# Nanobody swaps against a Salicibibacter Fic family protein

Target, a Fic family protein from Salicibibacter: MIFRVLTKGYITSVVTRPLTECLIRNIHSLILKGIDTDQAGAYRRQDVVITGASHSVTPHLKIADDLEELMRWYTSALENNKGHSIEIAAILHSKFVNIHPFLDGNGRTGRLLMNFELMRAGYLPVIIQVDDRQKYYEALDHAGVNNDYTMLIDMVASLEVGALEKYLELL

Starting nanobody, numbered sequentially along the chain: QVQLVESGGGLVQAGGSLRLSCAASGFPFDDYDMYWYRQAPGKEREWVAAIDDSGRVAEYADSVKGRFTISRDNAKNTVYLQMNSLKPEDTAVYYCYVRYNGEYWGQGTQVTVSA

Co-folded model of the target and the binder:
Amino acid sequence: MIFRVLTKGYITSVVTRPLTECLIRNIHSLILKGIDTDQAGAYRRQDVVITGASHSVTPHLKIADDLEELMRWYTSALENNKGHSIEIAAILHSKFVNIHPFLDGNGRTGRLLMNFELMRAGYLPVIIQVDDRQKYYEALDHAGVNNDYTMLIDMVASLEVGALEKYLELL
Amino acid sequence: QVQLVESGGGLVQAGGSLRLSCAASGFPFDDYDMYWYRQAPGKEREWVAAIDDSGRVAEYADSVKGRFTISRDNAKNTVYLQMNSLKPEDTAVYYCYVRYNGEYWGQGTQVTVSA
């Protein structure tokens, strides 16, 4: 799959450097390459609605500010060793998807950012399988509504253990 | 390979409701945002609604806000459009759409709203 190849190759080439807002836009551009060139890396210019009314995403006029705040949080978390790397990756993912900055591809971009941080920190990348998708959506909603990331962190940690177990089976 | 199959269209009186379905296959449905478009006779195809891959975030054209609701069931690889308070101007062929490794359209389902 082109997504897997681009993700793997891209992660290998950038794992040693910190995430930036520019890198987020470049990652989104790669995901939409050959699909929608006009929207690749471009923030939405319109507001969206929350299905089910659990919580709200960033108004389009505040996207740039909220992304800048996300990057300040991320830099601070890394520089001050605030939290376990799995916690940082999970919270980064939740905060990004709650901003929802693009018209298309926010989910794929957010999951790639999570795996970028996992791999940068020396962990294996994780894949949220079909059977795990309902739990994943519940964890995202819980984090967005309550600012309580424990469900998402626990899920990412469990996926990481599963990825390590599969890796050990190949040895 | 990619297949999008709409159903649930029909004839309904103004003020009525219909629920459209789009069964999707041939791509990783859970990873992709899904769209509804419509095309009235003699008009260009226009966007109606979008829903993100998680089903948590939706977007609507101004003409349908408050009347239409998009949803998805990722376990069934299906996207839905609940259309309430239908008006004659909603009469169109409704299309399911995805941007995957290209643009893919369903065959469409006819919705006709009589006065």
């Amino acid at each position: 799959m082109i997504f897997r190849v681009l993700t793997k190759g891209y992660i290998t080439s950038v794992v040693t450097r910190p995430l930036t807002e520019c890198l987020i836009r470049n990652i989104h551009s790669l995901i939409l390459k050959g699909i929608d060139t006009d929207q690749a890396g471009a923030y939405r210019r319109q507001d969206v609605v929350i299905t089910g009314a659990s919580h709200s995403v960033t108004p389009h006029l505040k996207i740039a500010d909220d992304l800048e705040e996300l990057m300040r949080w991320y830099t601070s978390a890394l520089e001050n060793n605030k939290g376990h790397s799995i916690e940082i990756a999970a919270i980064l993912h939740s905060k990004f998807v709650n901003i929802h900055p693009f018209l298309d591809g926010n989910g794929r971009t957010g999951r790639l950012l999570m795996n970028f941080e996992l791999m940068r920190a020396g962990y294996l990348p994780v894949i949220i399988q079909v059977d795990d998708r309902q739990k994943y959506y519940e964890a995202l909603d819980h984090a967005g509504v309550n600012n309580d990331y424990t469900m998402l962190i626990d899920m990412v940690a469990s996926l990481e253990v599963g990825a390590l177990e599969k890796y050990l089976e190949l040895l | 390979q990619v297949q999008l199959v709409e159903s649930g269209g029909g004839l309904v009186q103004a003020g009525g409701s219909l629920r459209l379905s789009c069964a999707a296959s041939g791509f990783p449905f859970d990873d992709y945002d899904m769209y509804w478009y419509r095309q009235a006779p003699g008009k260009e195809r226009e966007w109606v609604a979008a829903i993100d891959d998680s089903g948590r975030v939706a977007e609507y054209a101004d003409s349908v806000k408050g009347r239409f609701t998009i949803s998805r069931d990722n376990a069934k690889n299906t996207v839905y459009l609940q259309m309430n308070s239908l008006k004659p101007e909603d009469t169109a062929v409704y299309y399911c759409y995805v941007r995957y490794n290209g643009e893919y359209w369903g065959q469409g389902t006819q919705v006709t709203v009589s006065a």

All structures here are computed, as is every verdict on whether a swap helps, harms or preserves binding; nothing is measured.

## Arginine 56 to tyrosine, valine 57 to glutamate

As modelled, these two CDR2 swaps are a large loss for binding. In the starting design, binder Arg56 hydrogen-bonds to target Thr51 and His55, while binder Val57 rests against target Val48 and His100. The mutant has no reliable pose. Putting a charge beside the target's valine may be costly, but the swaps cannot be separated. The starting design stays as the template.

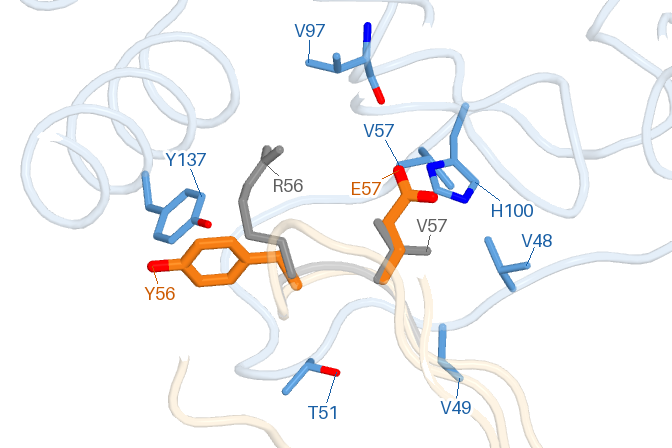
Arginine 56 to tyrosine and valine 57 to glutamate, overlaid on the earlier pose near target Val48, Thr51 and His100, with old side chains gray, new ones orange and target residues blue. Here and below, any dashes link polar atoms that lie close in one sampled model; the text counts only contacts that most of the models share.

## Glutamate 59 to leucine

This mutant's predicted grip on the target is much tighter than before. Binder Glu59, in CDR2, hydrogen-bonds to target Gln46 and lies against Val48 in the same loop. Leucine gives up the bond and keeps the valine contact, and binder Asp53 gains a backbone hydrogen bond with target Tyr137. A nonpolar side chain probably suits the valine better than a carboxylate that must shed water. This mutant becomes the template.

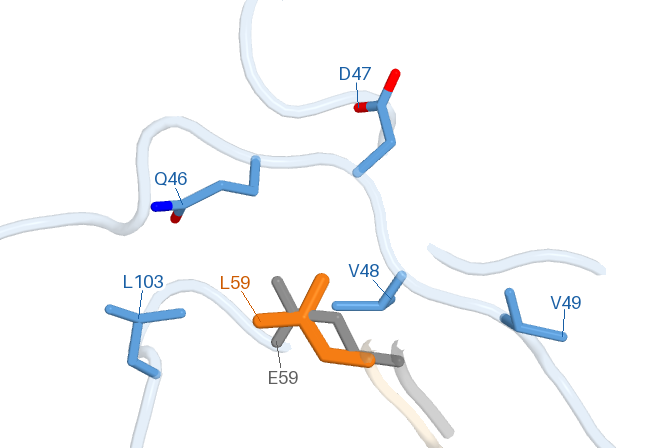
Glutamate 59 to leucine, with target Gln46, Val48 and Leu103.

## Arginine 56 to tyrosine

With this swap alone, the binder's hold is expected to loosen. Tyrosine keeps the backbone hydrogen bonds to target Thr51 and touches target Gly52, but loses arginine's hydrogen bond to target His55 and salt bridge to Asp141. Those side-chain interactions therefore seem to matter. The template keeps Arg56.

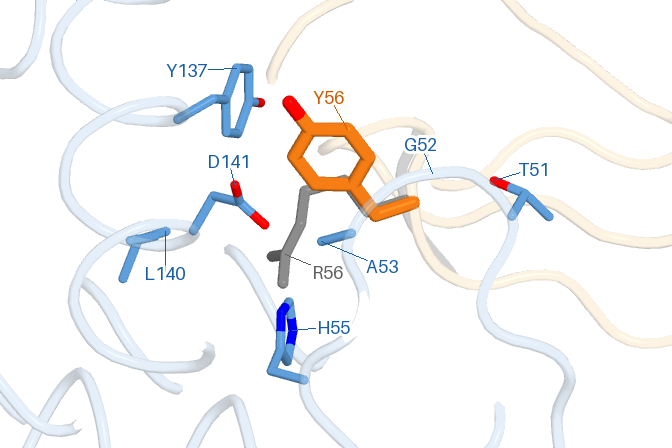
Arginine 56 to tyrosine, with target Thr51, Gly52, His55 and Asp141.

## Tyrosine 35 to phenylalanine, alanine 58 to leucine

Relative to the template, this pair weakens the predicted association. In CDR1, binder Phe35 touches target Leu103 and Asp104 but lacks the hydroxyl that bonded to Asp104. In CDR2, binder Leu58 keeps the backbone pairing with target Val49 and reaches Thr51, while binder Gly55 loses its bond to that threonine. The added packing, including new contacts elsewhere, apparently fails to repay the lost hydrogen bonds. Neither swap is kept.

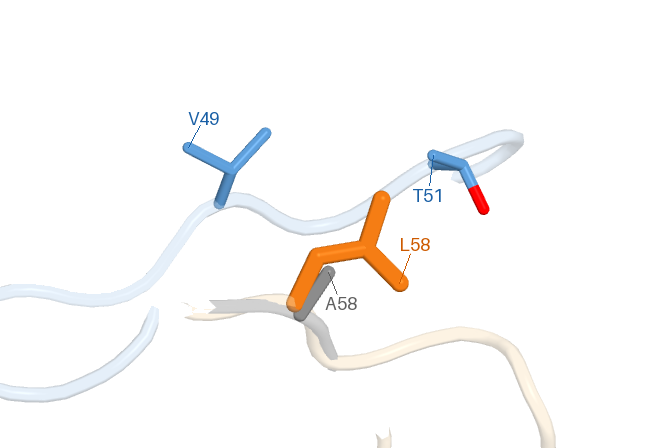
Alanine 58 to leucine, with target Val49 and Thr51.

## Leucine 59 to lysine

This mutant is predicted to bind less strongly than the template. Lysine still lies against target Val48, and adds both packing and a hydrogen bond to the backbone at target Leu103. More contacts do not help here, perhaps because a charge is poorly placed between nonpolar side chains. Leu59 stays.

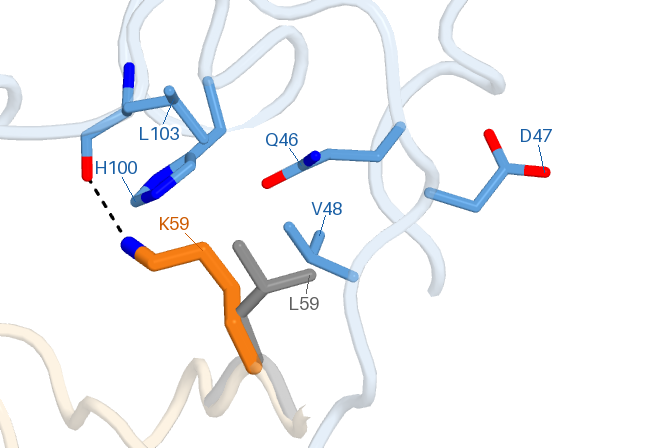
Leucine 59 to lysine, with target Val48 and Leu103.

## Aspartate 52 to threonine, arginine 99 to lysine

The prediction counts this pair as a heavy loss for binding. In the template, binder Asp52 in CDR2 sits against target His100, and binder Arg99 in CDR3 against target Ile35. The mutant's placement is too uncertain to show which change is responsible, and it is set aside.

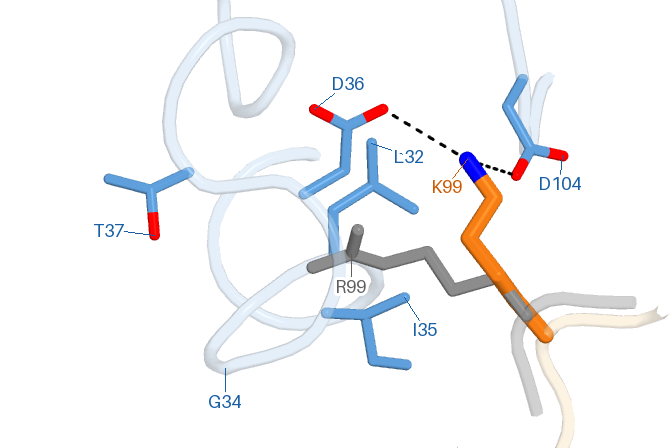
Arginine 99 to lysine, with target Ile35, Asp36 and Asp104.

## Glycine 55 to lysine, arginine 56 to threonine

The computed grip of this mutant is far looser than before, with no dependable pose. Both binder positions normally make backbone hydrogen bonds with target Thr51. Threonine cannot replace arginine's salt bridge to target Asp141, and lysine may disfavor a backbone shape that glycine allows. The template is unchanged.

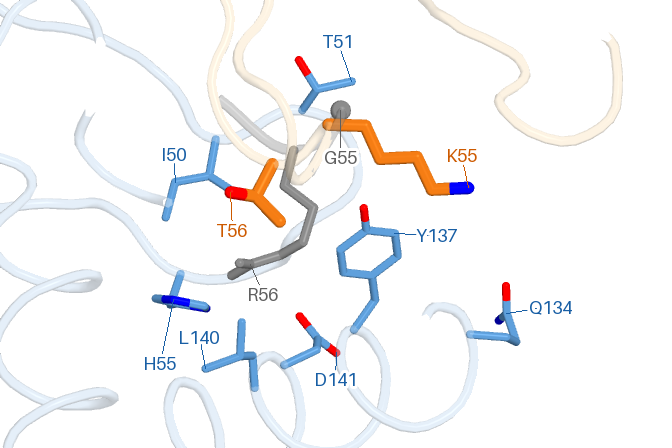
Glycine 55 to lysine and arginine 56 to threonine, with target Thr51, His55 and Asp141.

## Serine 54 to aspartate, arginine 56 to glycine

With both swaps present, the hold is expected to loosen sharply, and no convincing complex emerges. Binder Ser54 in CDR2 normally touches target Tyr137. The mutant adds an acid and removes a base near the helix carrying target Asp141, which may cause repulsion. Both swaps are dropped.

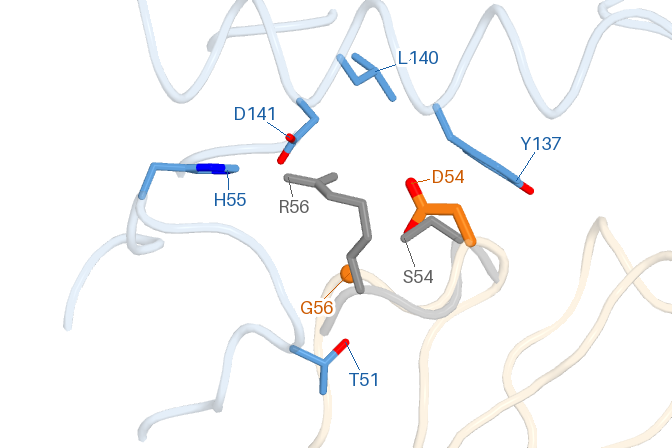
Serine 54 to aspartate and arginine 56 to glycine, overlaid on the earlier pose near target Tyr137 and Asp141.

## Tyrosine 32 to glutamate, arginine 56 to leucine

These swaps greatly weaken the modelled association and leave the pose unresolved. Binder Tyr32 in CDR1 lies against target Arg108. Glutamate offers a complementary charge but no ring, while leucine cannot make Arg56's polar side-chain contacts. Either could contribute, and the template stands.

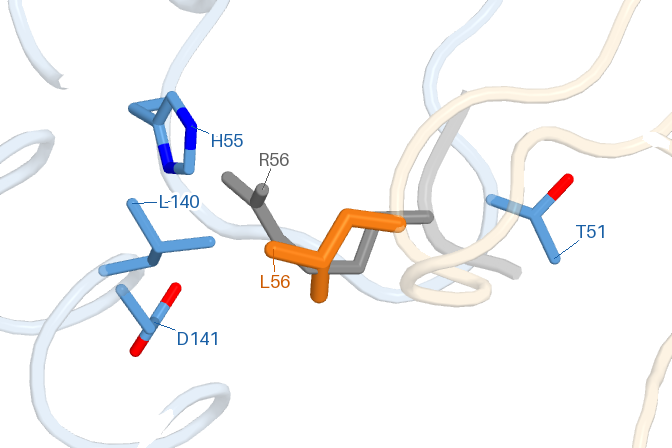
Arginine 56 to leucine, with target Thr51, His55 and Asp141.

## Serine 54 to threonine, arginine 56 to glutamate

This mutant is predicted to bind far less strongly than the template and has no trustworthy pose. Threonine adds a methyl group beside target Tyr137, and glutamate reverses the charge facing target Asp141. The reversal looks the likelier cause, though it is not isolated. Neither carries forward.

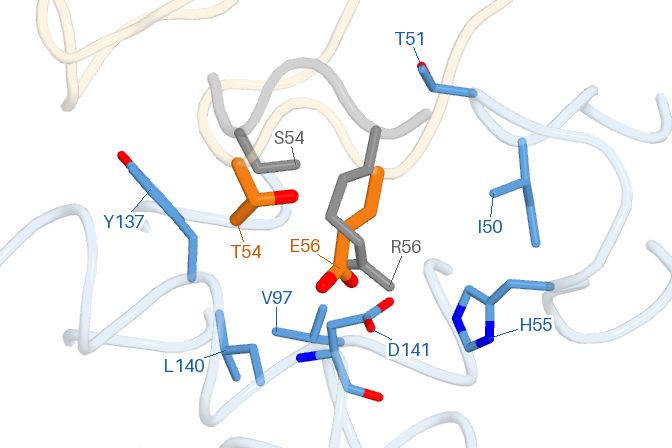
Serine 54 to threonine and arginine 56 to glutamate, with target Tyr137 and Asp141.

## Aspartate 30 to valine, glycine 102 to arginine

By prediction, this pair is a gain for binding. In CDR1, binder Val30 keeps aspartate's packing and backbone hydrogen bond with target Arg133 and adds a nonpolar contact with target Val130. Binder Asp53 also gains a salt bridge to Arg133. In CDR3, Gly102 only grazes target Ile35, and Arg102 finds no lasting partner. The contacts point toward valine, without proving it responsible. Both swaps enter the template.

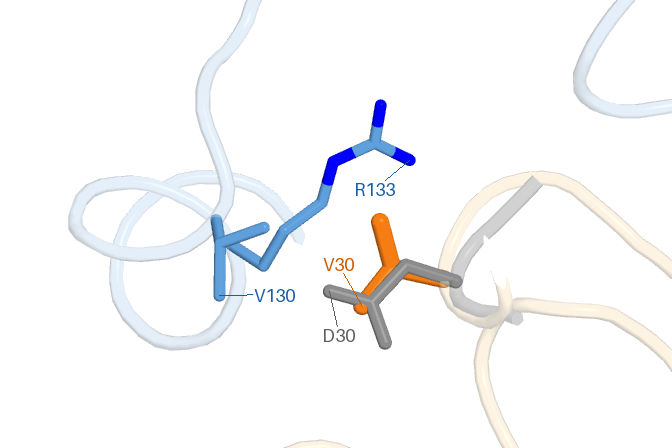
Aspartate 30 to valine, with target Val130 and Arg133.

## Asparagine 101 to threonine

This mutant's predicted grip is about as tight as before. Either side chain at this CDR3 position merely brushes target Ile35, so there is probably little to gain or lose. The template retains Asn101.

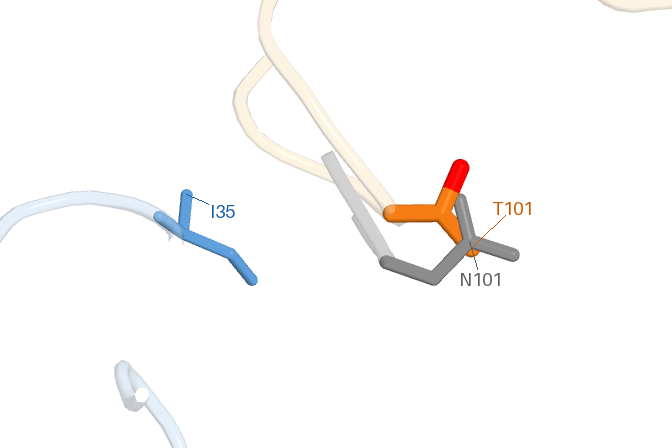
Asparagine 101 to threonine, with target Ile35.

## Arginine 99 to lysine, glutamate 103 to glycine

With these CDR3 swaps in place, the hold is expected to tighten. Binder Lys99 keeps arginine's packing against target Ile35 and Asp36 and the salt bridge to Asp36, but loses the bridge to target Asp104. Binder Gly103 gives up glutamate's faint contact with Ile35. The contacts do not explain the gain. Since lysine is tolerated here, suspicion for the earlier loss falls on aspartate 52 to threonine. This mutant becomes the template.

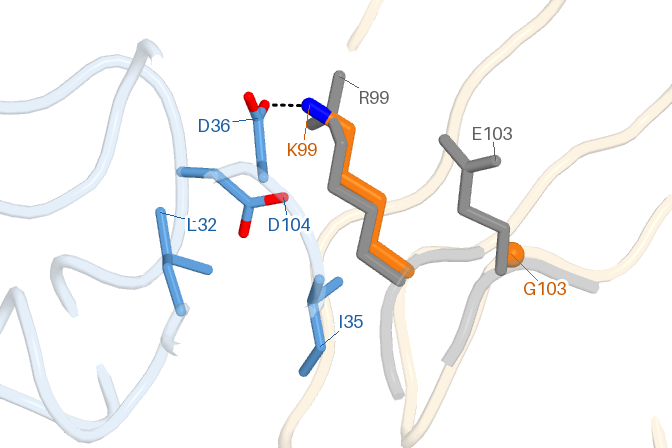
Arginine 99 to lysine and glutamate 103 to glycine, with target Ile35, Asp36 and Asp104.

## Arginine 56 to alanine, alanine 58 to serine

Relative to the template, this pair severely weakens the predicted association, and no pose is credible. Binder positions 56 and 58 normally pair backbone to backbone with target Thr51 and Val49. Both new residues could in principle do so, which makes the missing salt bridge to target Asp141 a plausible contributor. The swaps are discarded.

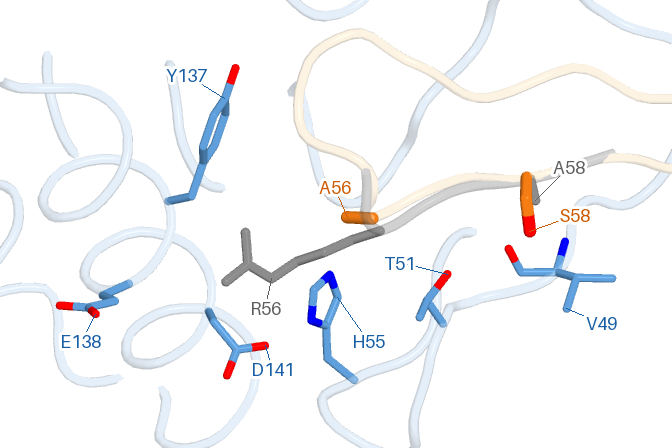
Arginine 56 to alanine and alanine 58 to serine, overlaid on the earlier pose near target Val49, Thr51 and Asp141.

## Aspartate 33 to leucine, glycine 55 to asparagine

This mutant is computed to bind much less strongly, with no settled placement. Binder Asp33 in CDR1 sits close to the like charge of target Asp104, but also hydrogen-bonds to the backbone of target Gly105. Leucine removes both the possible repulsion and the bond. Asparagine may separately disturb binder Gly55's backbone bond to target Thr51. The template keeps both residues.

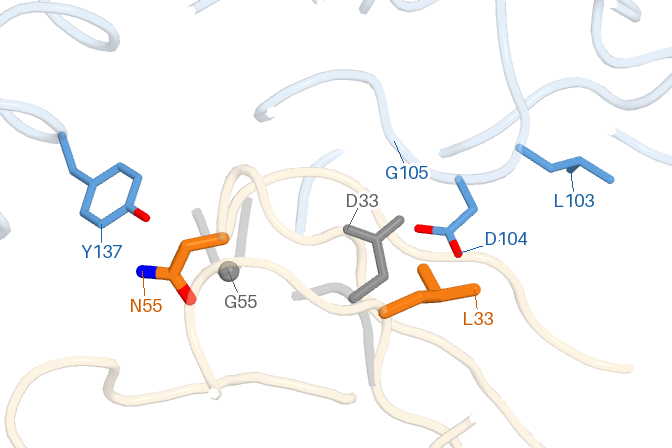
Aspartate 33 to leucine and glycine 55 to asparagine, with target Asp104, Gly105 and Tyr137.

## Valine 30 to threonine, tyrosine 32 to phenylalanine

In the model, these CDR1 swaps are a loss for binding. Binder Thr30 keeps the contacts with target Arg133 and adds a backbone hydrogen bond with target Tyr137, but no longer touches target Val130. Binder Phe32 lies against target Arg108 as tyrosine does. The lost nonpolar contact may explain the result, though tyrosine's hydroxyl could also matter. Neither is adopted.

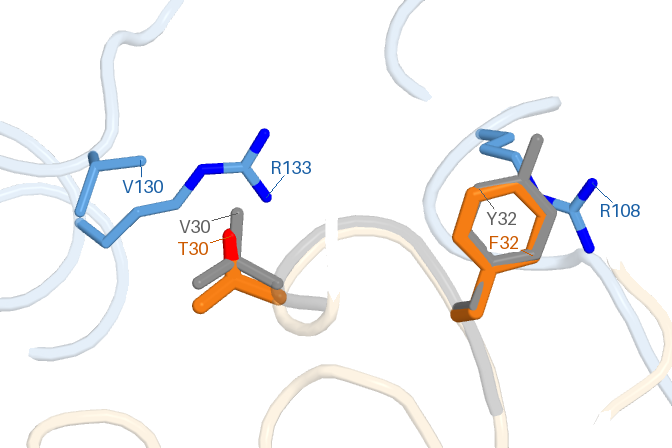
Valine 30 to threonine and tyrosine 32 to phenylalanine, with target Arg108, Val130 and Arg133.

## Leucine 59 to glutamate

This mutant's predicted grip is far looser than before. Glutamate restores the hydrogen bond to target Gln46, and binder Lys99 gains a salt bridge to target Asp104, while binder Val57 loses contact with target Ile50. The reversal supports the inference that position 59 is better left nonpolar. Leu59 remains.

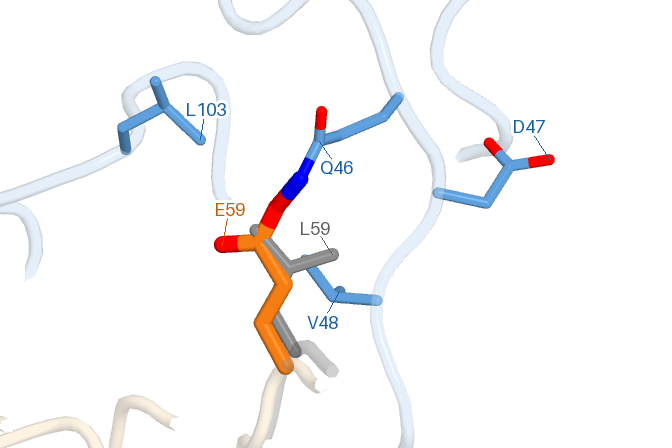
Leucine 59 to glutamate, with target Gln46, Val48 and Leu103.

## Final design and target preferences

The best design carries Val30, Leu59, Lys99, Arg102 and Gly103. It is predicted to bind far better than the start, with a confidently modelled interface.

Final sequence: QVQLVESGGGLVQAGGSLRLSCAASGFPFVDYDMYWYRQAPGKEREWVAAIDDSGRVALYADSVKGRFTISRDNAKNTVYLQMNSLKPEDTAVYYCYVKYNRGYWGQGTQVTVSA

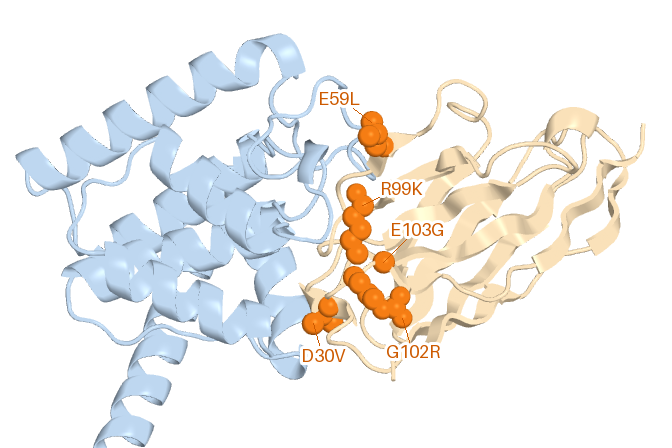
The final complex, with the target pale blue, the binder pale orange and side chains that differ from the start as orange spheres.

The predictions favor a CDR2 whose backbone pairs with target Val49 and Thr51, with nonpolar side chains at binder positions 57 and 59 against target Val48. Leucine at 59 has the clearest support, beating both glutamate and lysine. Binder position 56 appears to want arginine, facing target Asp141: every mutant replacing it fares worse, although only tyrosine is tested alone.

The favored design also meets target Arg111 and Arg133 with binder Asp31 and Asp53, which are never varied. Evidence from paired swaps is less certain. It suggests a small hydrophobe at binder position 30 for target Val130, a positive charge at 99 for target Asp36, and keeping binder Tyr32, Asp33, Tyr35, Asp52 and Gly55. Binder positions 101 to 103 make little direct contact and seem tolerant.

The predictions argue against a charge at binder position 59, against losing Arg56, and against valuing a swap simply because it adds a hydrogen bond.